Designing a minibinder against a MarR family transcriptional regulator

The binder covers a surface of a MarR family transcriptional regulator that is built from helices, strands and loops. The helices offer mostly polar side chains and a tyrosine, while the neighbouring strands and the loop between them form a nonpolar patch of valines and prolines. Arginines add positive charge.

Target sequence: MAKKLVQDGSCPVATTISLLNSQWKILIMRELLLHPSERYSELQHSVAGISQKMLTQSLHEMTADGIVQRQVFPEVPPHVEYRLTELGQSMDPILKAMHNWGNQYLASHPEKRRTNKQPENDFAQKRP

Starting binder, a helical protein of 64 residues: PSEEEIRQMEKREREFEAEEYKKAGNLEDAAISAAILYDKFGSEYYGKEATKLYKQVQEEKRRQ

A model of the two together, with the target as the first chain:
Amino acid sequence: MAKKLVQDGSCPVATTISLLNSQWKILIMRELLLHPSERYSELQHSVAGISQKMLTQSLHEMTADGIVQRQVFPEVPPHVEYRLTELGQSMDPILKAMHNWGNQYLASHPEKRRTNKQPENDFAQKRP
Amino acid sequence: PSEEEIRQMEKREREFEAEEYKKAGNLEDAAISAAILYDKFGSEYYGKEATKLYKQVQEEKRRQ
């Protein structure tokens, strides 16, 4: 309840940001919002550039934070999928708001887009 | 290192993880690691391990 937040002095906004404190966690969250449940190998493929070490660590942290869960399907051999918990799914409006705000910001600050993947061939020329 | 070398390193890392979970008595995480080894790398040994470990996890839950 609210007493815990007041007693430990935590800023609720900062707490929320800490749950997605790396680009990997943001990308994993986005993937699991788009595809409700995925195997480990599917996640690794869909999150471009993530190593096994980074994916495993991110999933462990997100699981410990209660936003991701593992689901075992009882086949022979069994398979495992990852999905958002109900808590994790509840973060969807936050990500959408950040996305919408970011799009408006980039529309008025096009110089900031160089860290985004451009659809044109600017990537091949390594533009600063 | 080559892509095949990286793949083999990742496989060995996961194998080590699975065995460490087994030694610690963490049967559920061991079963999950074994299942990933079968799914990603085609390890038939770990497919059988995942099946065995998952059955043990289910038996323990049934007793509770």

In the starting design, binder E10, E13 and R14 on helix 1 gather around target Q52. On helix 2, binder D29 and D39 form salt bridges with target R70 and R39, respectively, while binder I32, I36, Y38 and K40 supply packing. Helix 3 lays binder A50 and Y54 against the nonpolar patch.

All structures and effects on binding are computed, not measured, and may be mistaken. Each mutant is made from and compared with the template, meaning the best design so far, and every mutation is in the binder.

1. The complex of the target with the binder bearing T51L and Y54D is predicted to be looser than with the template. On helix 3, binder T51 only grazes the target loop, whereas binder Y54 rests against target V72, P74 and P78. The mutant cannot be placed reliably on the target. Trading an aromatic ring for a short, charged side chain beside a nonpolar patch is a plausible cause, although neither mutation is tested alone.

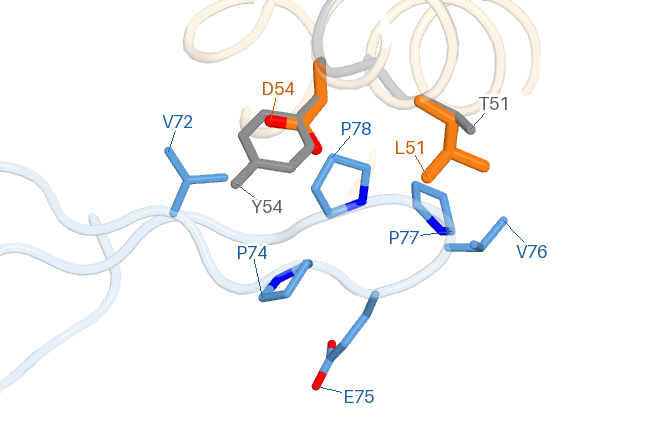
T51L and Y54D, laid onto the template's pose, with old side chains in gray, new ones in orange and target V72, P74, E75, V76, P77 and P78 in blue. The close-ups each come from a single predicted structure, whose polar contacts are dashed; the text goes by what most predictions agree on, which may be fewer bonds.

2. The E13P and R14M mutant, modelled in complex with the target, seems to bind about as well as the template, which is retained. Binder P13 lacks the glutamate's hydrogen bond to target Q52, and binder E10 stops packing against that residue. Binder M14 gives up the arginine's hydrogen bonds to target Y40 and T56 but still lies against target Y40 and Q52. Either these hydrogen bonds contribute little, or the mutations offset each other.

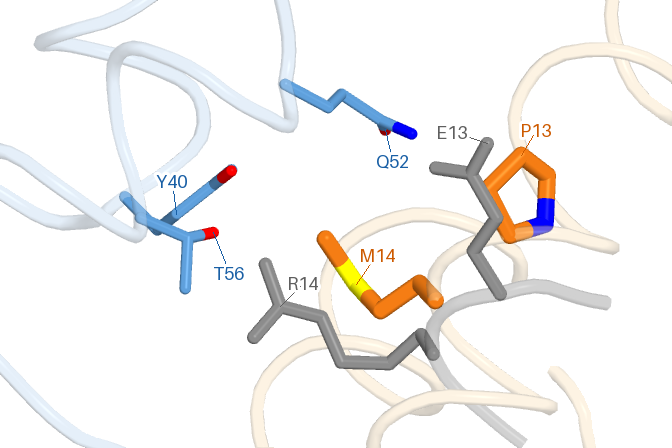
E13P and R14M, shown with target Y40, Q52 and T56.

3. The D29L mutant shows reduced predicted binding to the target. Binder D29, on helix 2, pairs its negative charge with target R70. Leucine cannot form this salt bridge, which may be why the mutant has no well-defined position on the target.

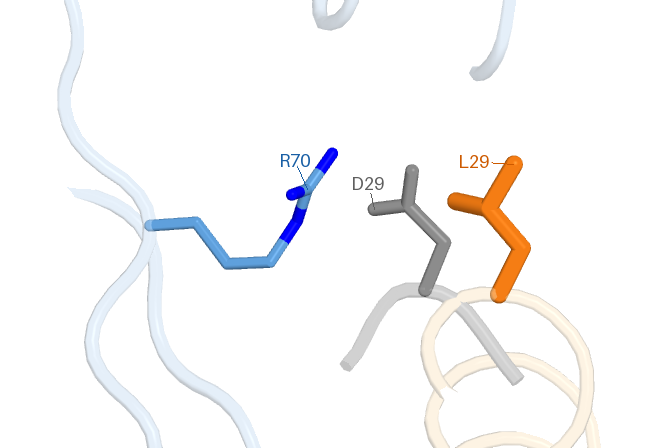
D29L, shown with target R70.

4. E10Y in the binder is predicted to weaken binding. Binder E10, on helix 1, packs against target Q52 and hydrogen-bonds to it through its own backbone. With tyrosine, the model of the complex is too uncertain to read. Since tyrosine has the same backbone atoms, the loss probably reflects the bulky ring or the missing charge.

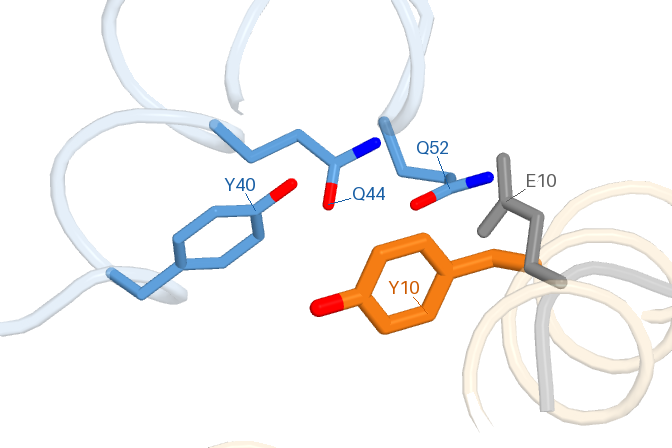
E10Y, shown with target Y40, Q44 and Q52.

5. Carrying S43D, the binder is expected to bind better than the template. Position 43 lies in a binder loop, where neither serine nor aspartate makes lasting contact with the target. Elsewhere, binder E10 gains a hydrogen bond to the backbone of target Q52. The benefit therefore seems indirect, perhaps arising from a steadier loop or a longer-range attraction to the target's positive charges. The S43D mutant becomes the template.

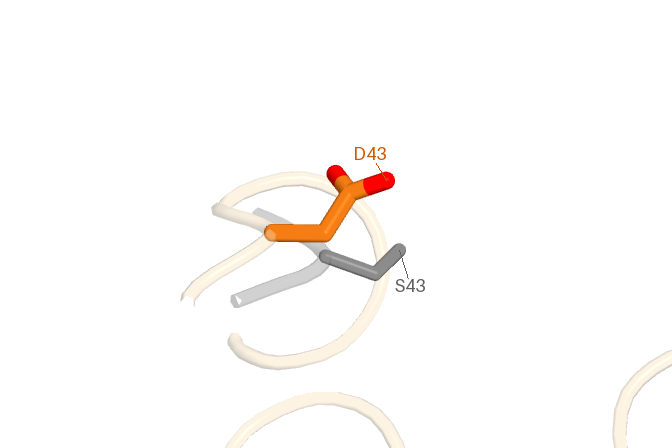
S43D, with no target residue near enough to be drawn.

6. With E10T, the computed complex is much looser than with the template. In this template, binder E10 hydrogen-bonds to target Q44 and to the backbone of target Q52, besides its earlier contacts with Q52. Threonine is probably too short to do the same, and its branched side chain is poorly suited to a helix. No dependable binding arrangement emerges.

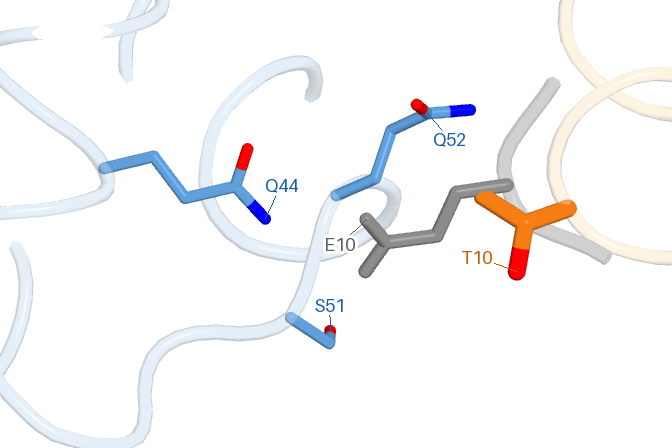
E10T, shown with target Q44, S51 and Q52.

7. The E10S mutant, modelled with the target, appears to be a weaker binder. Its placement is again uncertain. Serine can form hydrogen bonds, but it lacks the length and charge that glutamate brings to target Q44 and Q52, which suggests that polarity alone is insufficient.

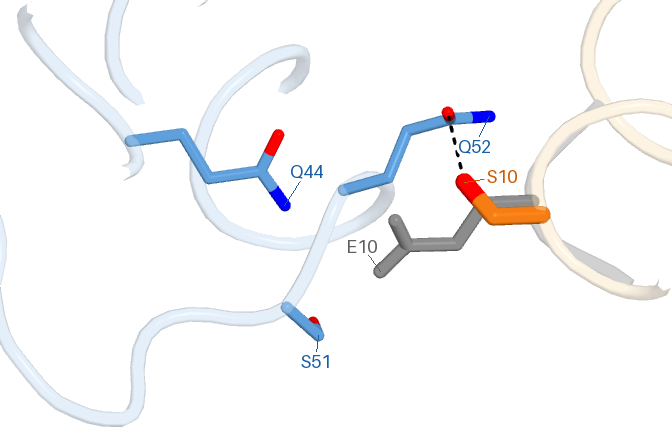
E10S, shown with target Q44, S51 and Q52.

8. The A31L mutant shows improved binding in the prediction. Binder A31, on helix 2, has no persistent contact with the target, but the longer leucine reaches target V72. It probably extends the buried nonpolar surface at a valine that binder Y54 already touches. A31L joins S43D in the template.

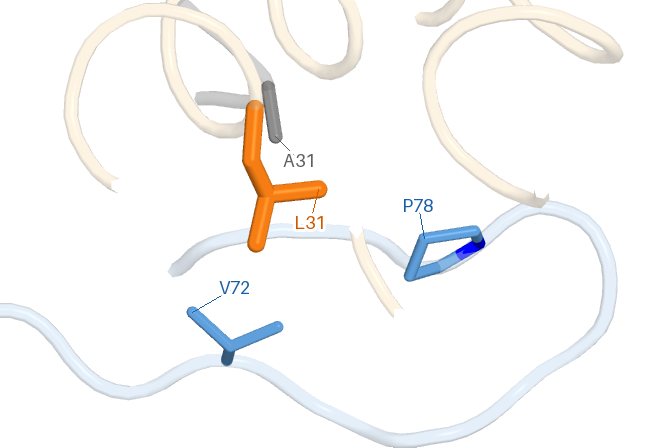
A31L, shown with target V72 and P78.

9. E10S, repeated in the new template, is computed to weaken binding. This time the mutant's contacts can be read. Binder S10 keeps the hydrogen bond from its own backbone to target Q52, but the glutamate's packing and its side-chain hydrogen bonds to target Q44 and Q52 are gone. Binder E13 also loses its hydrogen bond to that Q52. The backbone contact apparently cannot make up for the missing side chain.

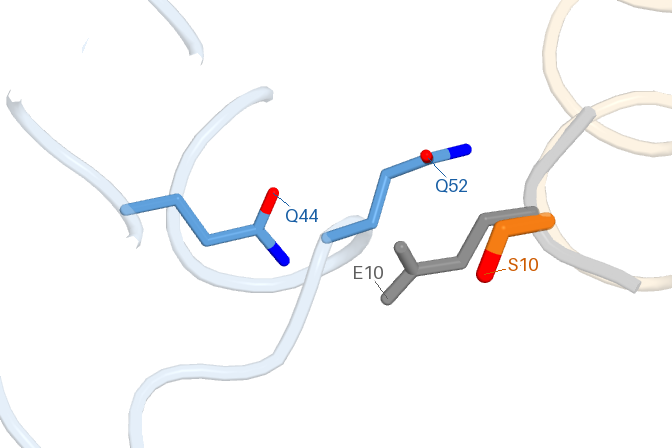
E10S, shown with target Q44 and Q52.

10. Carrying D29W and Y38M, the binder has poorer predicted binding than the template. Binder W29 lies against target R70 in place of the salt bridge, and binder M38 touches target P77 as the tyrosine does. Binder K40 gains contacts with target S41 and Q52, but binder L31 and I32 lose their packing on target V72 and V80, respectively. The lost charge pair echoes D29L, although either mutation could be responsible.

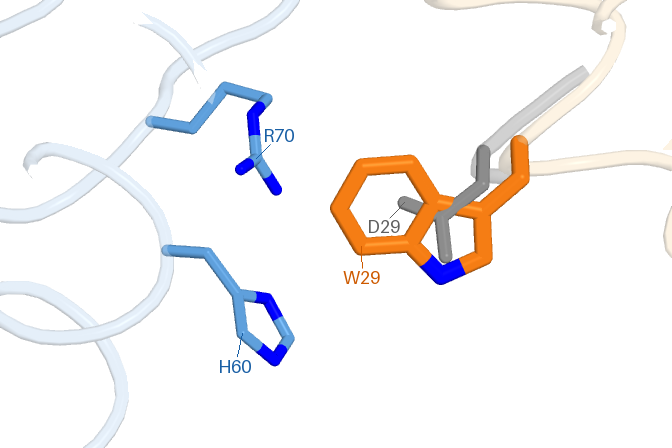
D29W, shown with target H60 and R70.

11. The complex formed by the binder bearing Y38R is predicted to be far looser than with the template. Binder Y38, on helix 2, rests on target P77, and aromatic rings generally pack well against proline. A flexible, charged arginine is presumably a poor substitute, particularly on a target surface with arginines of its own. The model yields no trustworthy placement for this mutant.

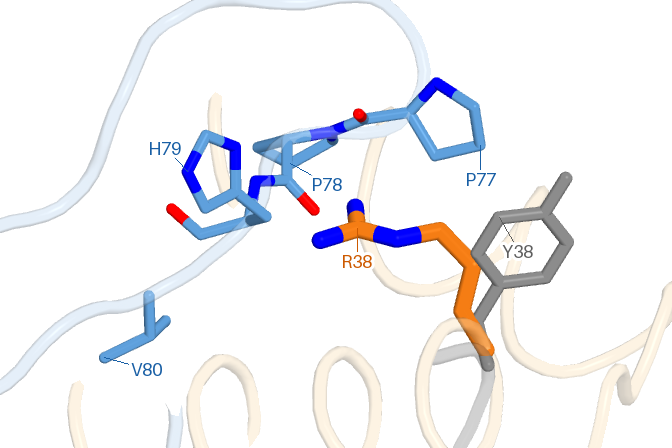
Y38R, laid onto the template's pose, with target P77, P78, H79 and V80.

12. Modelled in complex with the target, the I36Y mutant seems a much weaker binder. Binder I36, on helix 2, packs against target Y40. Tyrosine preserves that contact and adds a hydrogen bond to target Q52, while binder E13 loses its own bond to that residue. This exchange hardly explains so large a loss, but the bigger ring may crowd a site that fits isoleucine.

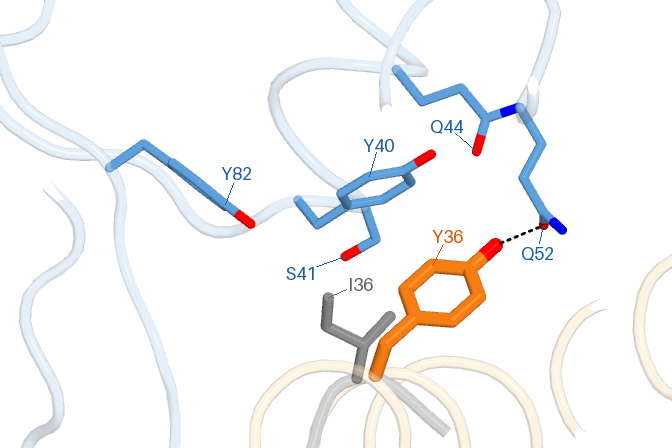
I36Y, shown with target Y40, S41, Q44, Q52 and Y82.

13. The A35Y mutant shows sharply reduced predicted binding. Binder A35, on helix 2, lightly brushes target P78, H79 and V80, and with tyrosine there the binder finds no convincing fit. The alanine probably occupies a space too shallow for a ring, so a light contact need not mean room to grow.

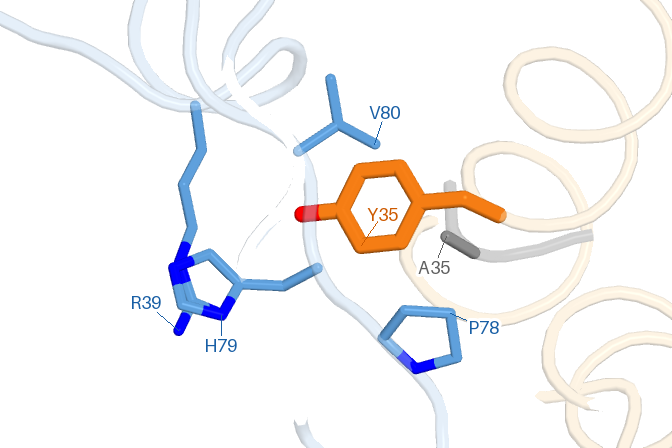
A35Y, shown with target R39, P78, H79 and V80.

14. E10M and R14W together are expected to weaken binding greatly. Binder M10 retains only the hydrogen bond from its backbone to target Q52. Binder W14 packs against target Y40 and Q52 but lacks the arginine's hydrogen bonds to target Y40 and T56, and binder E13 loses its bond to target Q52. The earlier mutations at position 10 suggest that removing glutamate is part of the cost, while the tryptophan's share is unknown.

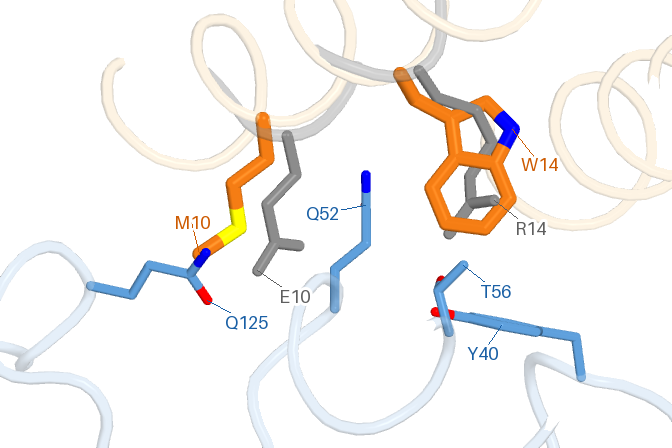
E10M and R14W, with the template laid onto the mutant's pose, beside target Y40, Q52, T56 and Q125.

15. Carrying R14M and A18V, the binder is predicted to bind far better than the template. Of the arginine's contacts, binder M14 keeps only the packing on target Q52, and binder position 18, also on helix 1, makes no sustained target contact as alanine or valine. Binder K40 gains packing on target Y40 and S41 and a hydrogen bond to target Q52, while binder E13 loses its bond to that glutamine. The nonpolar pair may adjust how the binder's helices sit together, but the contacts do not establish this. R14M gives no net gain alongside E13P, and neither R14M nor A18V is tested alone, so the credit belongs to the pair. Both enter the template.

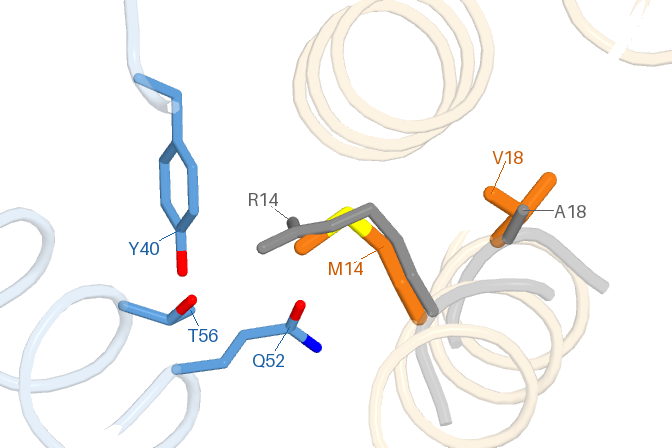
R14M and A18V, shown with target Y40, Q52 and T56.

16. With A50F, the modelled complex is much looser than with the template. Binder A50, on helix 3, touches target P78, and phenylalanine extends this to target V72 and P74. Binder A35 and D39 also gain packing on target H79, as does binder Y38 on target P78. These added contacts do not explain the loss, although the ring may force a strained fit on a patch that the binder already covers.

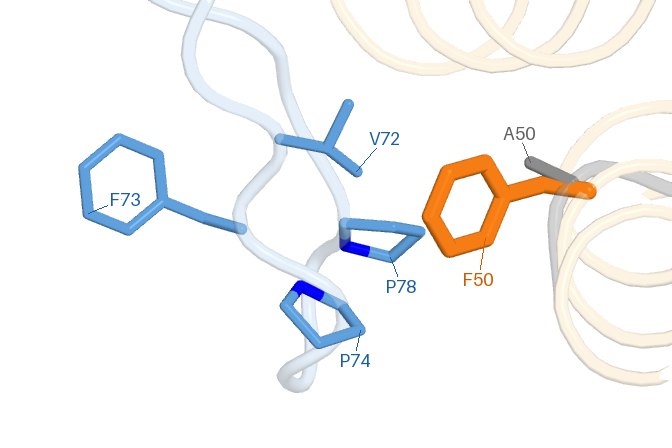
A50F, shown with target V72, F73, P74 and P78.

The best design is mutant 15, which carries R14M, A18V, A31L and S43D. It is predicted to bind far better than the starting design, and its interface is modelled with confidence.

Final sequence: PSEEEIRQMEKREMEFEVEEYKKAGNLEDALISAAILYDKFGDEYYGKEATKLYKQVQEEKRRQ

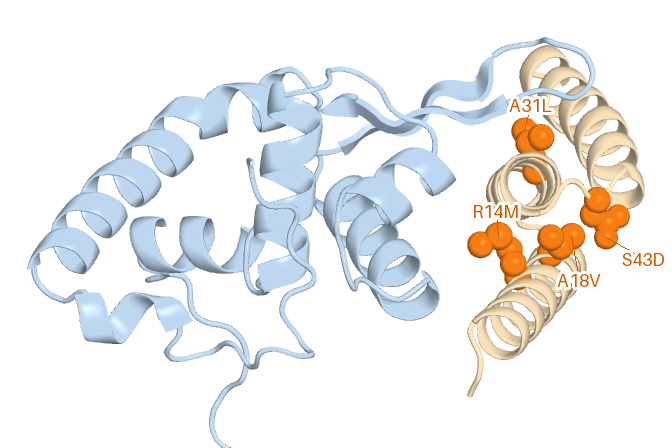
The final complex, with the target in pale blue, the binder in pale orange and the side chains that differ from the start as orange spheres.

On the polar part of this target, the predictions favor glutamate at binder position 10, reaching target Q52, and aspartate at position 29, paired with target R70. Binder D39 pairs with target R39, and binder K40 hydrogen-bonds to target Q44 and Q52, although neither is tested by mutation. Binder M14 and V18 are favored as a pair, and aspartate is favored at loop position 43, away from direct contact.

For packing, the predictions favor aliphatic side chains at binder L31 and I36, against target V72 and Y40, and an aromatic ring at binder Y38, against target P77. Binder Y54 and the untested I32 complete the cover of the nonpolar patch, while binder positions 35 and 50 do best as alanine among the residues tried. The predictions argue against replacing the acids at binder positions 10 and 29, placing large rings at 35, 36 or 50, and introducing charge at 38 or, less certainly, at 54.